# Nanobody design against a bacterial L-dopachrome isomerase

Target sequence: MPMLNLKCTKEIPAELLPELSGLIAGGIGKPEQYVMVVAEKATIMMAGIEGDAAFAEVKSLGGLNAAVNRSISENLCELLHMKLDIPPERIYINFESLERDHWGWNGSTFS

Starting nanobody, numbered sequentially along the chain: EVQLVESGGGLVQAGGSLRLSCVASGIIISDHAMAWYRQPPGNERDWVATILRKGKIYADSVKGRFTVSRDNAKNTLYLQMNSLEPEDTATYYCWDLRAKIWGQGTLVTVSS

The two are predicted to dock like this:
């Protein structure tokens, strides 16, 4: 179950959500029907400077490793830079593999 | 003024192939993350593919069958569509979020 939680200084247009979802599905190698994308506008200070920036969390039940994470980082930074003018050096991405019993869904866990 | 002009649509048998083109003017396509969308008859527009500077991303429904590419010298975006299915029947559009502009679309009809 992949998830992207994205905070961004720019408003995320509705047209960008499918691209973010496809980026995560393709990067992790899981069906898009299992992907959740959360996007919200936020005020961000980085290095003492307010300005265009983004913070992302990528969480998944498996499928994360150094190569996958690097590929997602490249594509997400390119997408946000080319679409929204957010500098790649002001984008942080955290990657986290979760254990099945640490992921709740539909009144239970995936354990 | 930014303009995007799609072409290459037509009628094709299931299992066939088509290549769509989107000629851009008023922008340099290599500086933009260009996207293909499609609108099936009577339905909303669905995202198909996006080309980045180095990366390409695809919707699940087309992954492995469609390839997005560009020719920077011709300022043209392409969508190579292989193994076409009747469900691929739609009007296909190219899209640039930064310029907030759609093309006029090109119709693809896939018969069984």
């Amino acid at each position: 179950m992949p998830m992207l939680n994205l905070k961004c200084t720019k408003e995320i247009p509705a047209e960008l959500l499918p691209e973010l979802s496809g980026l995560i599905a393709g990067g992790i190698g899981k069906p898009e029907q299992y992907v959740m994308v959360v996007a919200e506008k936020a005020t961000i200070m980085m290095a003492g400077i307010e300005g265009d920036a983004a913070f992302a969390e990528v969480k998944s039940l498996g499928g994360l490793n150094a190569a996958v994470n690097r590929s997602i980082s490249e594509n997400l930074c390119e997408l946000l830079h080319m679409k929204l003018d957010i500098p790649p050096e002001r984008i942080y991405i955290n990657f986290e593999s979760l254990e099945r019993d640490h992921w709740g869904w539909n009144g239970s866990t995936f354990s | 003024e930014v303009q995007l002009v799609e072409s290459g649509g037509g009628l094709v048998q299931a299992g066939g192939s088509l290549r769509l083109s989107c000629v851009a003017s008023g922008i340099i396509i290599s500086d933009h993350a260009m996207a293909w969308y499609r609108q099936p008859p009577g339905n909303e527009r669905d995202w198909v593919a996006t080309i980045l500077r180095k990366g390409k991303i695809y919707a699940d429904s087309v992954k492995g069958r469609f390839t997005v590419s560009r020719d920077n010298a011709k300022n043209t975006l392409y969508l190579q569509m292989n193994s076409l299915e009747p469900e691929d029947t739609a009007t296909y559009y190219c899209w640039d979020l930064r310029a907030k502009i759609w093309g006029q679309g090109t119709l693809v009809t896939v018969s069984s």

All structures and effects on binding described here are computed, and none has been measured.

## 1. R53Y

The starting nanobody is our first reference, and its R53, in CDR2, rests against the target's M82. The R53Y mutant should bind much less avidly. It has no dependable pose, but a rigid ring may be a poor substitute for a flexible, positive chain near the target's acidic E78.

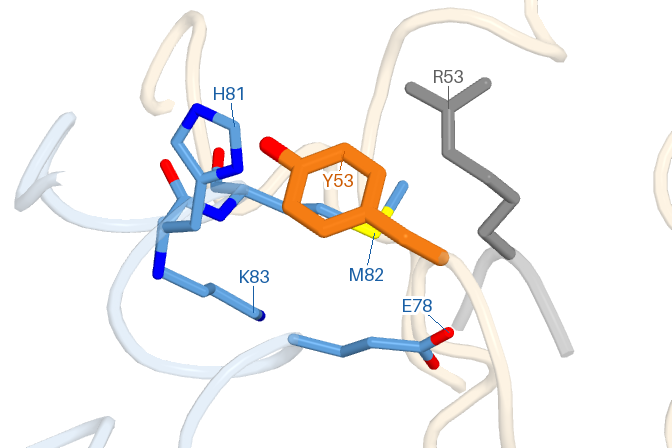
R53Y on the reference pose near target E78, H81, M82 and K83, with the old side chain gray, the new one orange and the target blue. Throughout, dashed lines are the polar contacts of just the one model drawn; some don't hold up in repeat predictions, and the text doesn't count them.

## 2. A33I, L52W and W95Y

A33 in CDR1 contacts target M82 and K83, with a backbone hydrogen bond to the latter. L52 in CDR2 lies against target N75, E78, L79 and M82, while W95 in CDR3 grazes E15 and K83. With all three replaced, predicted binding is greatly diminished. The pose is uncertain; crowding at 33 and 52 is plausible, though no single replacement can be blamed.

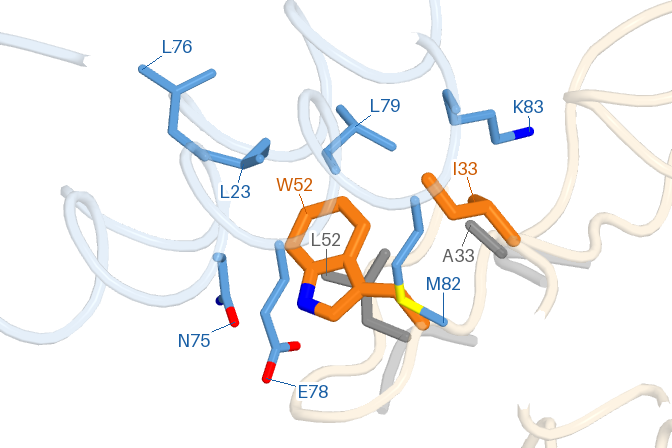
L52W and A33I on the reference pose, near target N75, E78, L79, M82 and K83.

## 3. R53K

Lysine keeps the charge of R53, the residue lying on target M82. Predicted affinity worsens, and the mutant cannot be placed reliably. Charge alone seems insufficient in this setting, where arginine's broader tip may help.

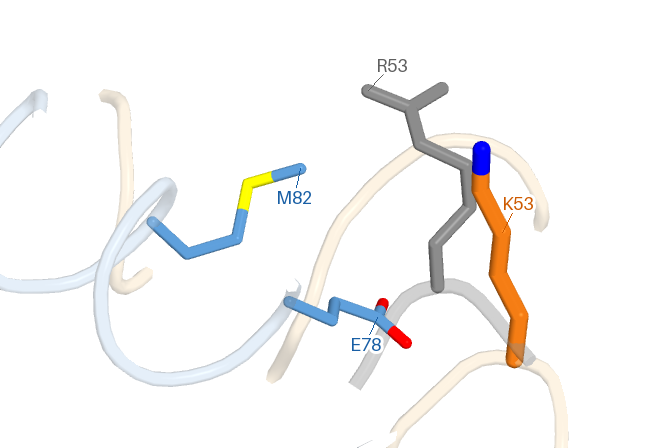
R53K with target E78 and M82.

## 4. Y58W

Y58 in CDR2 only brushes the target's G22. The Y58W mutant should bind less avidly than the reference. Its placement is doubtful, and so slight an original contact does not explain the loss.

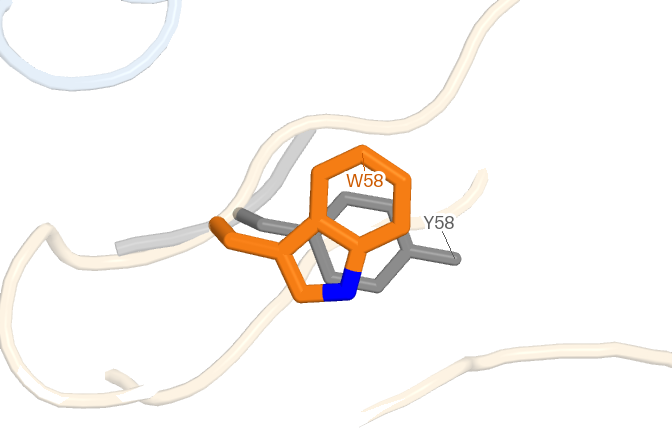
Y58W, with no target residue close enough to draw.

## 5. W95Y

Here W95, marginally in contact with target E15 and K83, is replaced alone. Computed binding is greatly diminished, with no trustworthy pose. The tryptophan may support CDR3 more than it grips the target. This replacement could by itself account for mutant 2, although that does not clear the other two.

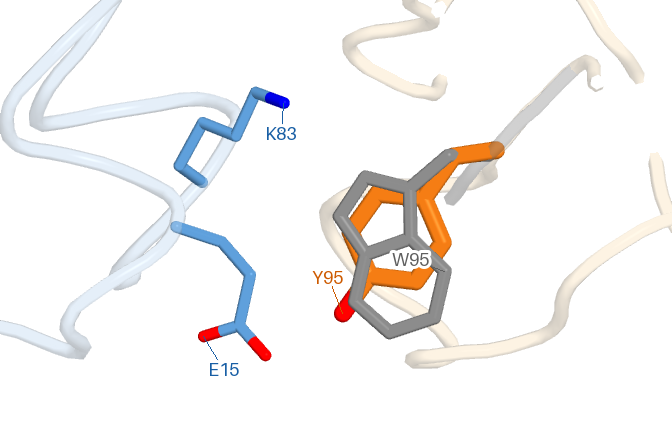
W95Y on the reference pose, near target E15 and K83.

## 6. G55E

G55 in CDR2 makes a backbone hydrogen bond to target E78. With glutamate here, predicted affinity is far worse and the binding mode unresolved. The loop may need glycine's small size or backbone freedom, and a negative charge near target E74 and E78 would probably add to the trouble.

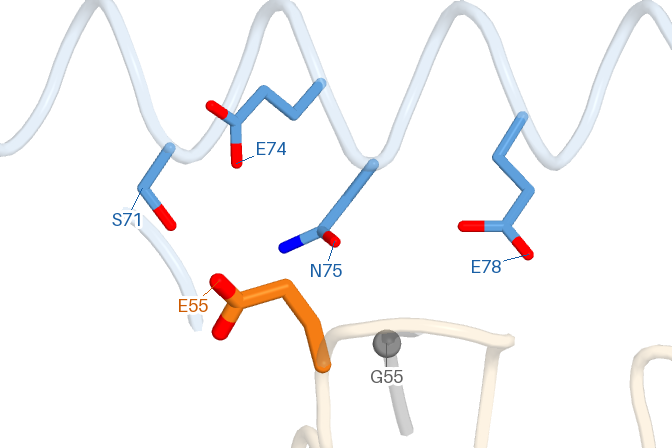
G55E with target S71, E74, N75 and E78.

## 7. A59H

A59, at the end of CDR2, just reaches the target's E32. The A59H mutant should bind more avidly, and it becomes the reference. Histidine makes the same glancing contact. A polar ring might suit an acidic neighbour, but the contacts offer no clear explanation.

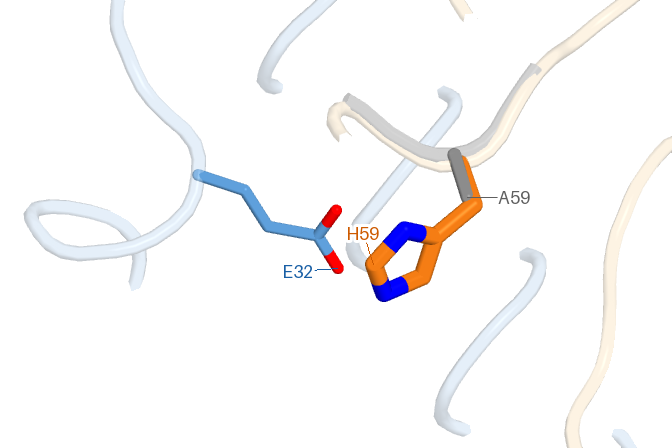
A59H with target E32.

## 8. K56I

K56 in CDR2 has no persistent contact with the target. With isoleucine in its place, binding is predicted to be greatly diminished. No reliable pose emerges, so I can only suspect an indirect effect on this version of the loop.

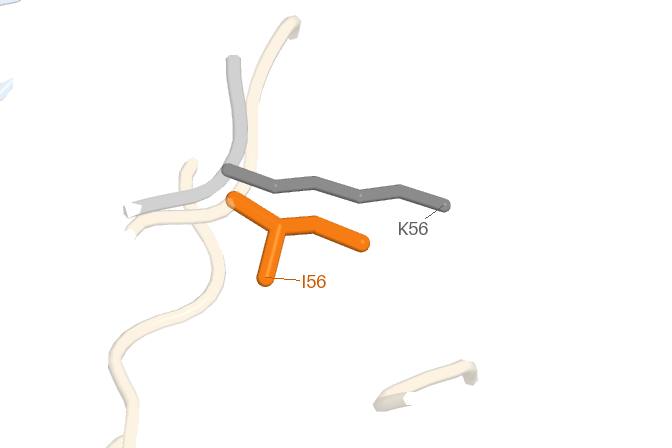
K56I, with no target residue near enough to show.

## 9. I57Y, Y58F and L97I

I57 in CDR2 sits on target E19 and L23, Y58 skims G22, and L97 in CDR3 meets P13 and K83. Predicted affinity for the triple mutant is far worse, and its pose is unsettled. A ring at 57 or altered branching at 97 could spoil the fit, but the effects cannot be separated.

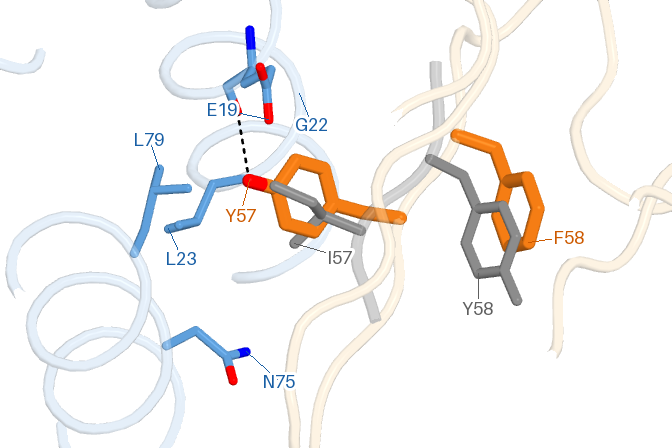
I57Y and Y58F near target E19, G22, L23, N75 and L79.

## 10. S30R

S30 in CDR1 lightly touches target M82. The S30R mutant should bind much less avidly than the reference. It finds no convincing placement, and the contacts do not show why a long, charged residue is unwelcome at this edge.

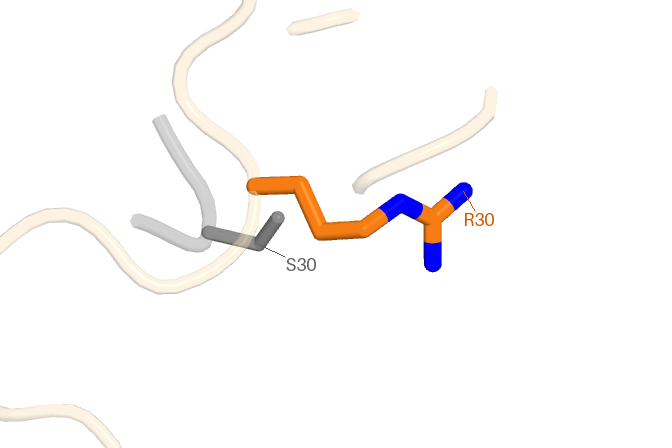
S30R on the reference pose, with no target residue in drawing range.

## 11. R53K, K56I and R98E

In the current reference, R53 lies on target M82 and hydrogen-bonds to E78 through the backbone. K56 has no lasting contact, and R98 in CDR3 leans on M82. With all three replaced, predicted binding is enhanced, and this mutant becomes the reference.

The nanobody shifts on the target. K53 keeps the backbone bond and now lies against E78 instead of M82, I56 stays clear, and E98 still rests on M82. Elsewhere, the binder's Y37 gains a hydrogen bond to target K83, its K54 forms a salt bridge with E74, and its I57 reaches G22. The binder's A33 loses its contacts with M82 and K83.

R53K and K56I each lowered predicted binding alone, so the gain probably depends on the combination and its new pose. Reversing the charge at 98 might suit the nearby target K83, but R98E is never tested by itself.

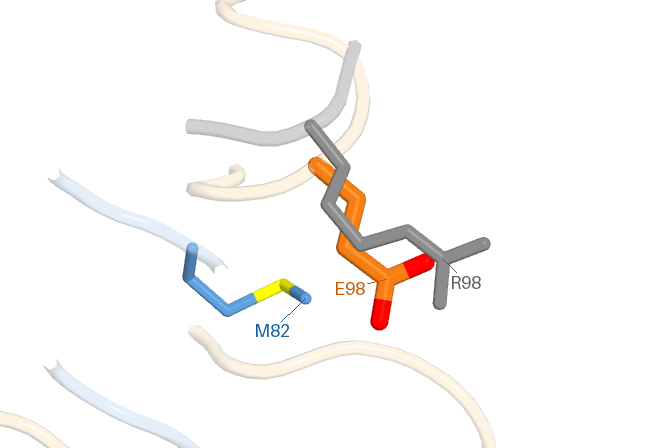
R98E beside target M82, with the earlier binder overlaid on the mutant's pose.

## 12. T50S, G55Q and K100P

T50 in CDR2 hydrogen-bonds to target E19, G55 grazes N75, and K100 in CDR3 brushes M82 and D85. Computed affinity is far worse, with no dependable pose. Serine keeps the hydroxyl, so I suspect the lost glycine or the constraining proline, though neither is isolated here.

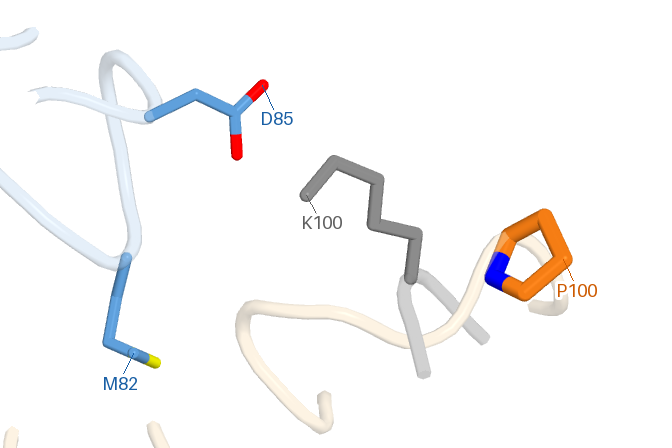
K100P on the reference pose, near target M82 and D85.

## 13. G55N

Now G55, at the fringe of target N75, is replaced alone. The G55N mutant should bind much less avidly, and its position is uncertain. Asparagine is neutral and often substitutes for glycine in turns, which suggests that even a modest side chain is too much here.

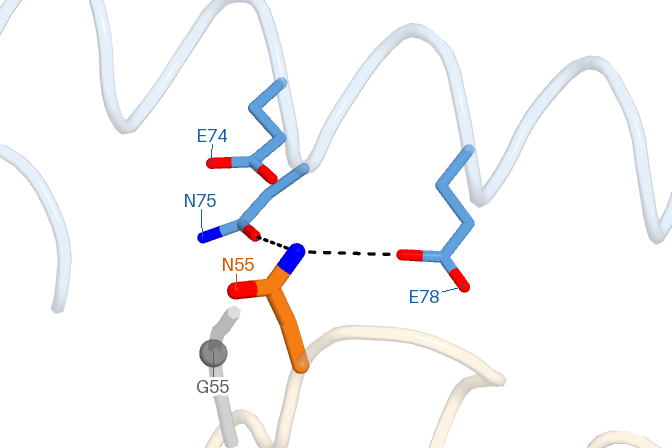
G55N with target E74, N75 and E78.

## 14. I57M

I57 now covers target G22 and L23. With methionine, predicted binding is greatly diminished and the pose ill defined. Both residues are hydrophobic, so isoleucine's compact, branched shape is probably what suits this helix surface.

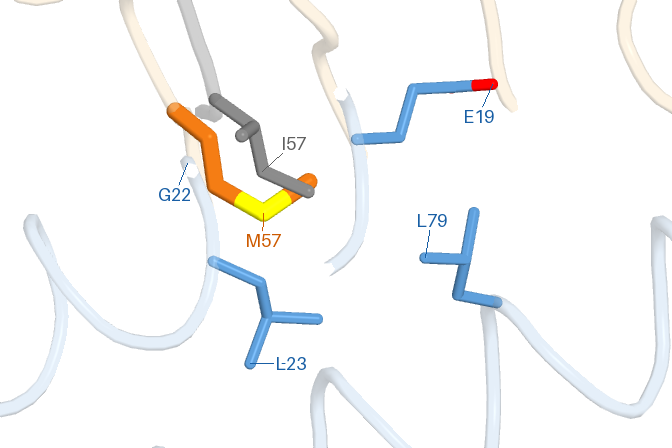
I57M with target E19, G22, L23 and L79.

## 15. L52K, G55S and L97M

L52 rests on target N75 and E78, G55 skims N75, and L97 lies against M82 and K83. Predicted affinity is far worse after the three replacements. The model cannot place this mutant securely. Any of them could be responsible, but a lysine near target E78 evidently does not rescue the set.

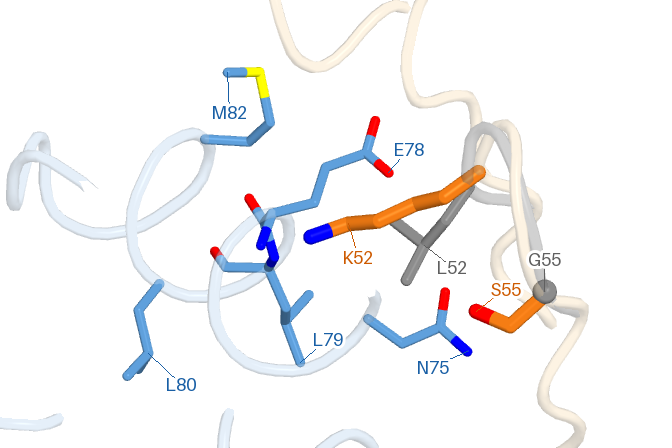
L52K and G55S on the reference pose, near target N75, E78, L79 and M82.

## 16. Y58W

Y58 has only passing contact with target G22 and E32 in this reference. The Y58W mutant should bind more avidly, and it is carried forward. W58 merely brushes G22, so direct contact does not explain the gain. The same replacement was unfavorable in mutant 4, suggesting that its value depends on the pose or the altered neighbours in CDR2.

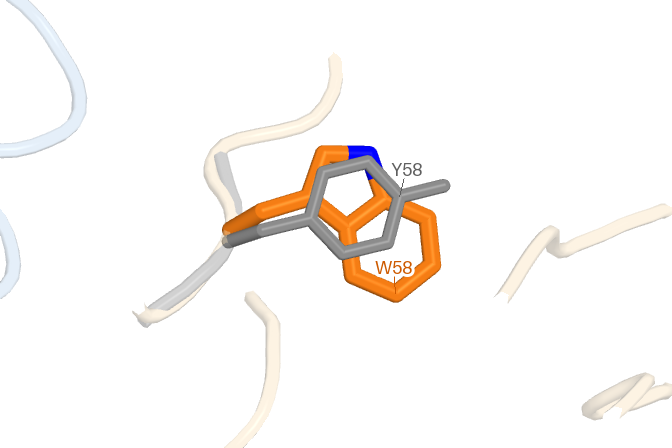
Y58W, with no target residue within drawing distance.

## 17. K53R, I57Y and W58R

K53 lies against target E78 and bonds to it through the backbone, I57 covers G22 and L23, and W58 grazes G22. For this mutant, computed binding is greatly diminished, with no credible pose. I57Y is shared with mutant 9 and may be too bulky, but it is never tested alone.

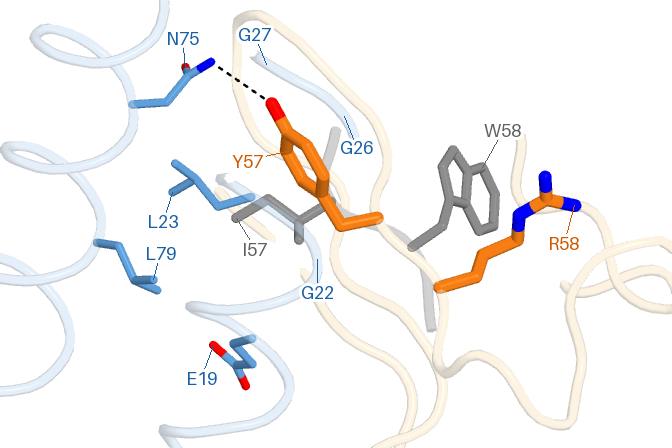
I57Y and W58R near target E19, G22, L23, G26, N75 and L79.

## 18. L52V

L52 bears on target N75 and E78. With valine, predicted affinity is far worse and the placement unreliable. The shorter side chain probably cannot reach the helix as leucine does.

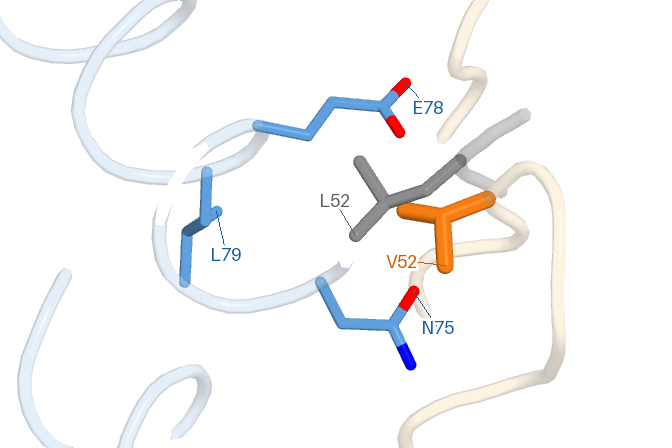
L52V with target N75, E78 and L79.

## The best design and what the target favors

Mutant 16 is the best overall, carrying R53K, K56I, Y58W, A59H and R98E. It is predicted to bind much better than the starting nanobody, although its modelled interface is only moderately confident.

Final sequence: EVQLVESGGGLVQAGGSLRLSCVASGIIISDHAMAWYRQPPGNERDWVATILKKGIIWHDSVKGRFTVSRDNAKNTLYLQMNSLEPEDTATYYCWDLEAKIWGQGTLVTVSS

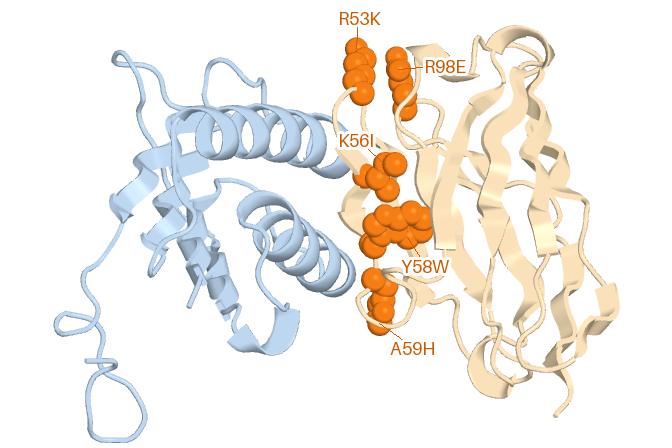
The final complex, with the target pale blue, the binder pale orange and the replaced side chains as orange spheres.

The predictions favor a binder that spans two helical stretches of the target. On the first, the binder's aromatic W47 covers P18 and E19, the hydroxyl of T50 bonds to E19, and a branched I57 fits over G22 and L23. On the second, the binder's L52 reaches N75 and E78, while K53 and K54 meet the acidic E78 and E74. Target M82 is flanked by the binder's A33, back in contact in the final model, and by L97 and E98; target K83 takes a hydrogen bond from Y37. Of these binder positions, only 52, 53 and 57 are probed singly.

The models favor keeping glycine at 55 and tryptophan at 95, and avoiding valine at 52, methionine at 57, tyrosine at 53 and arginine at 30. H59 and W58 help predicted binding from the periphery, W58 only in the later background. K53, I56 and E98 are best treated as a set, since the predictions support them only together.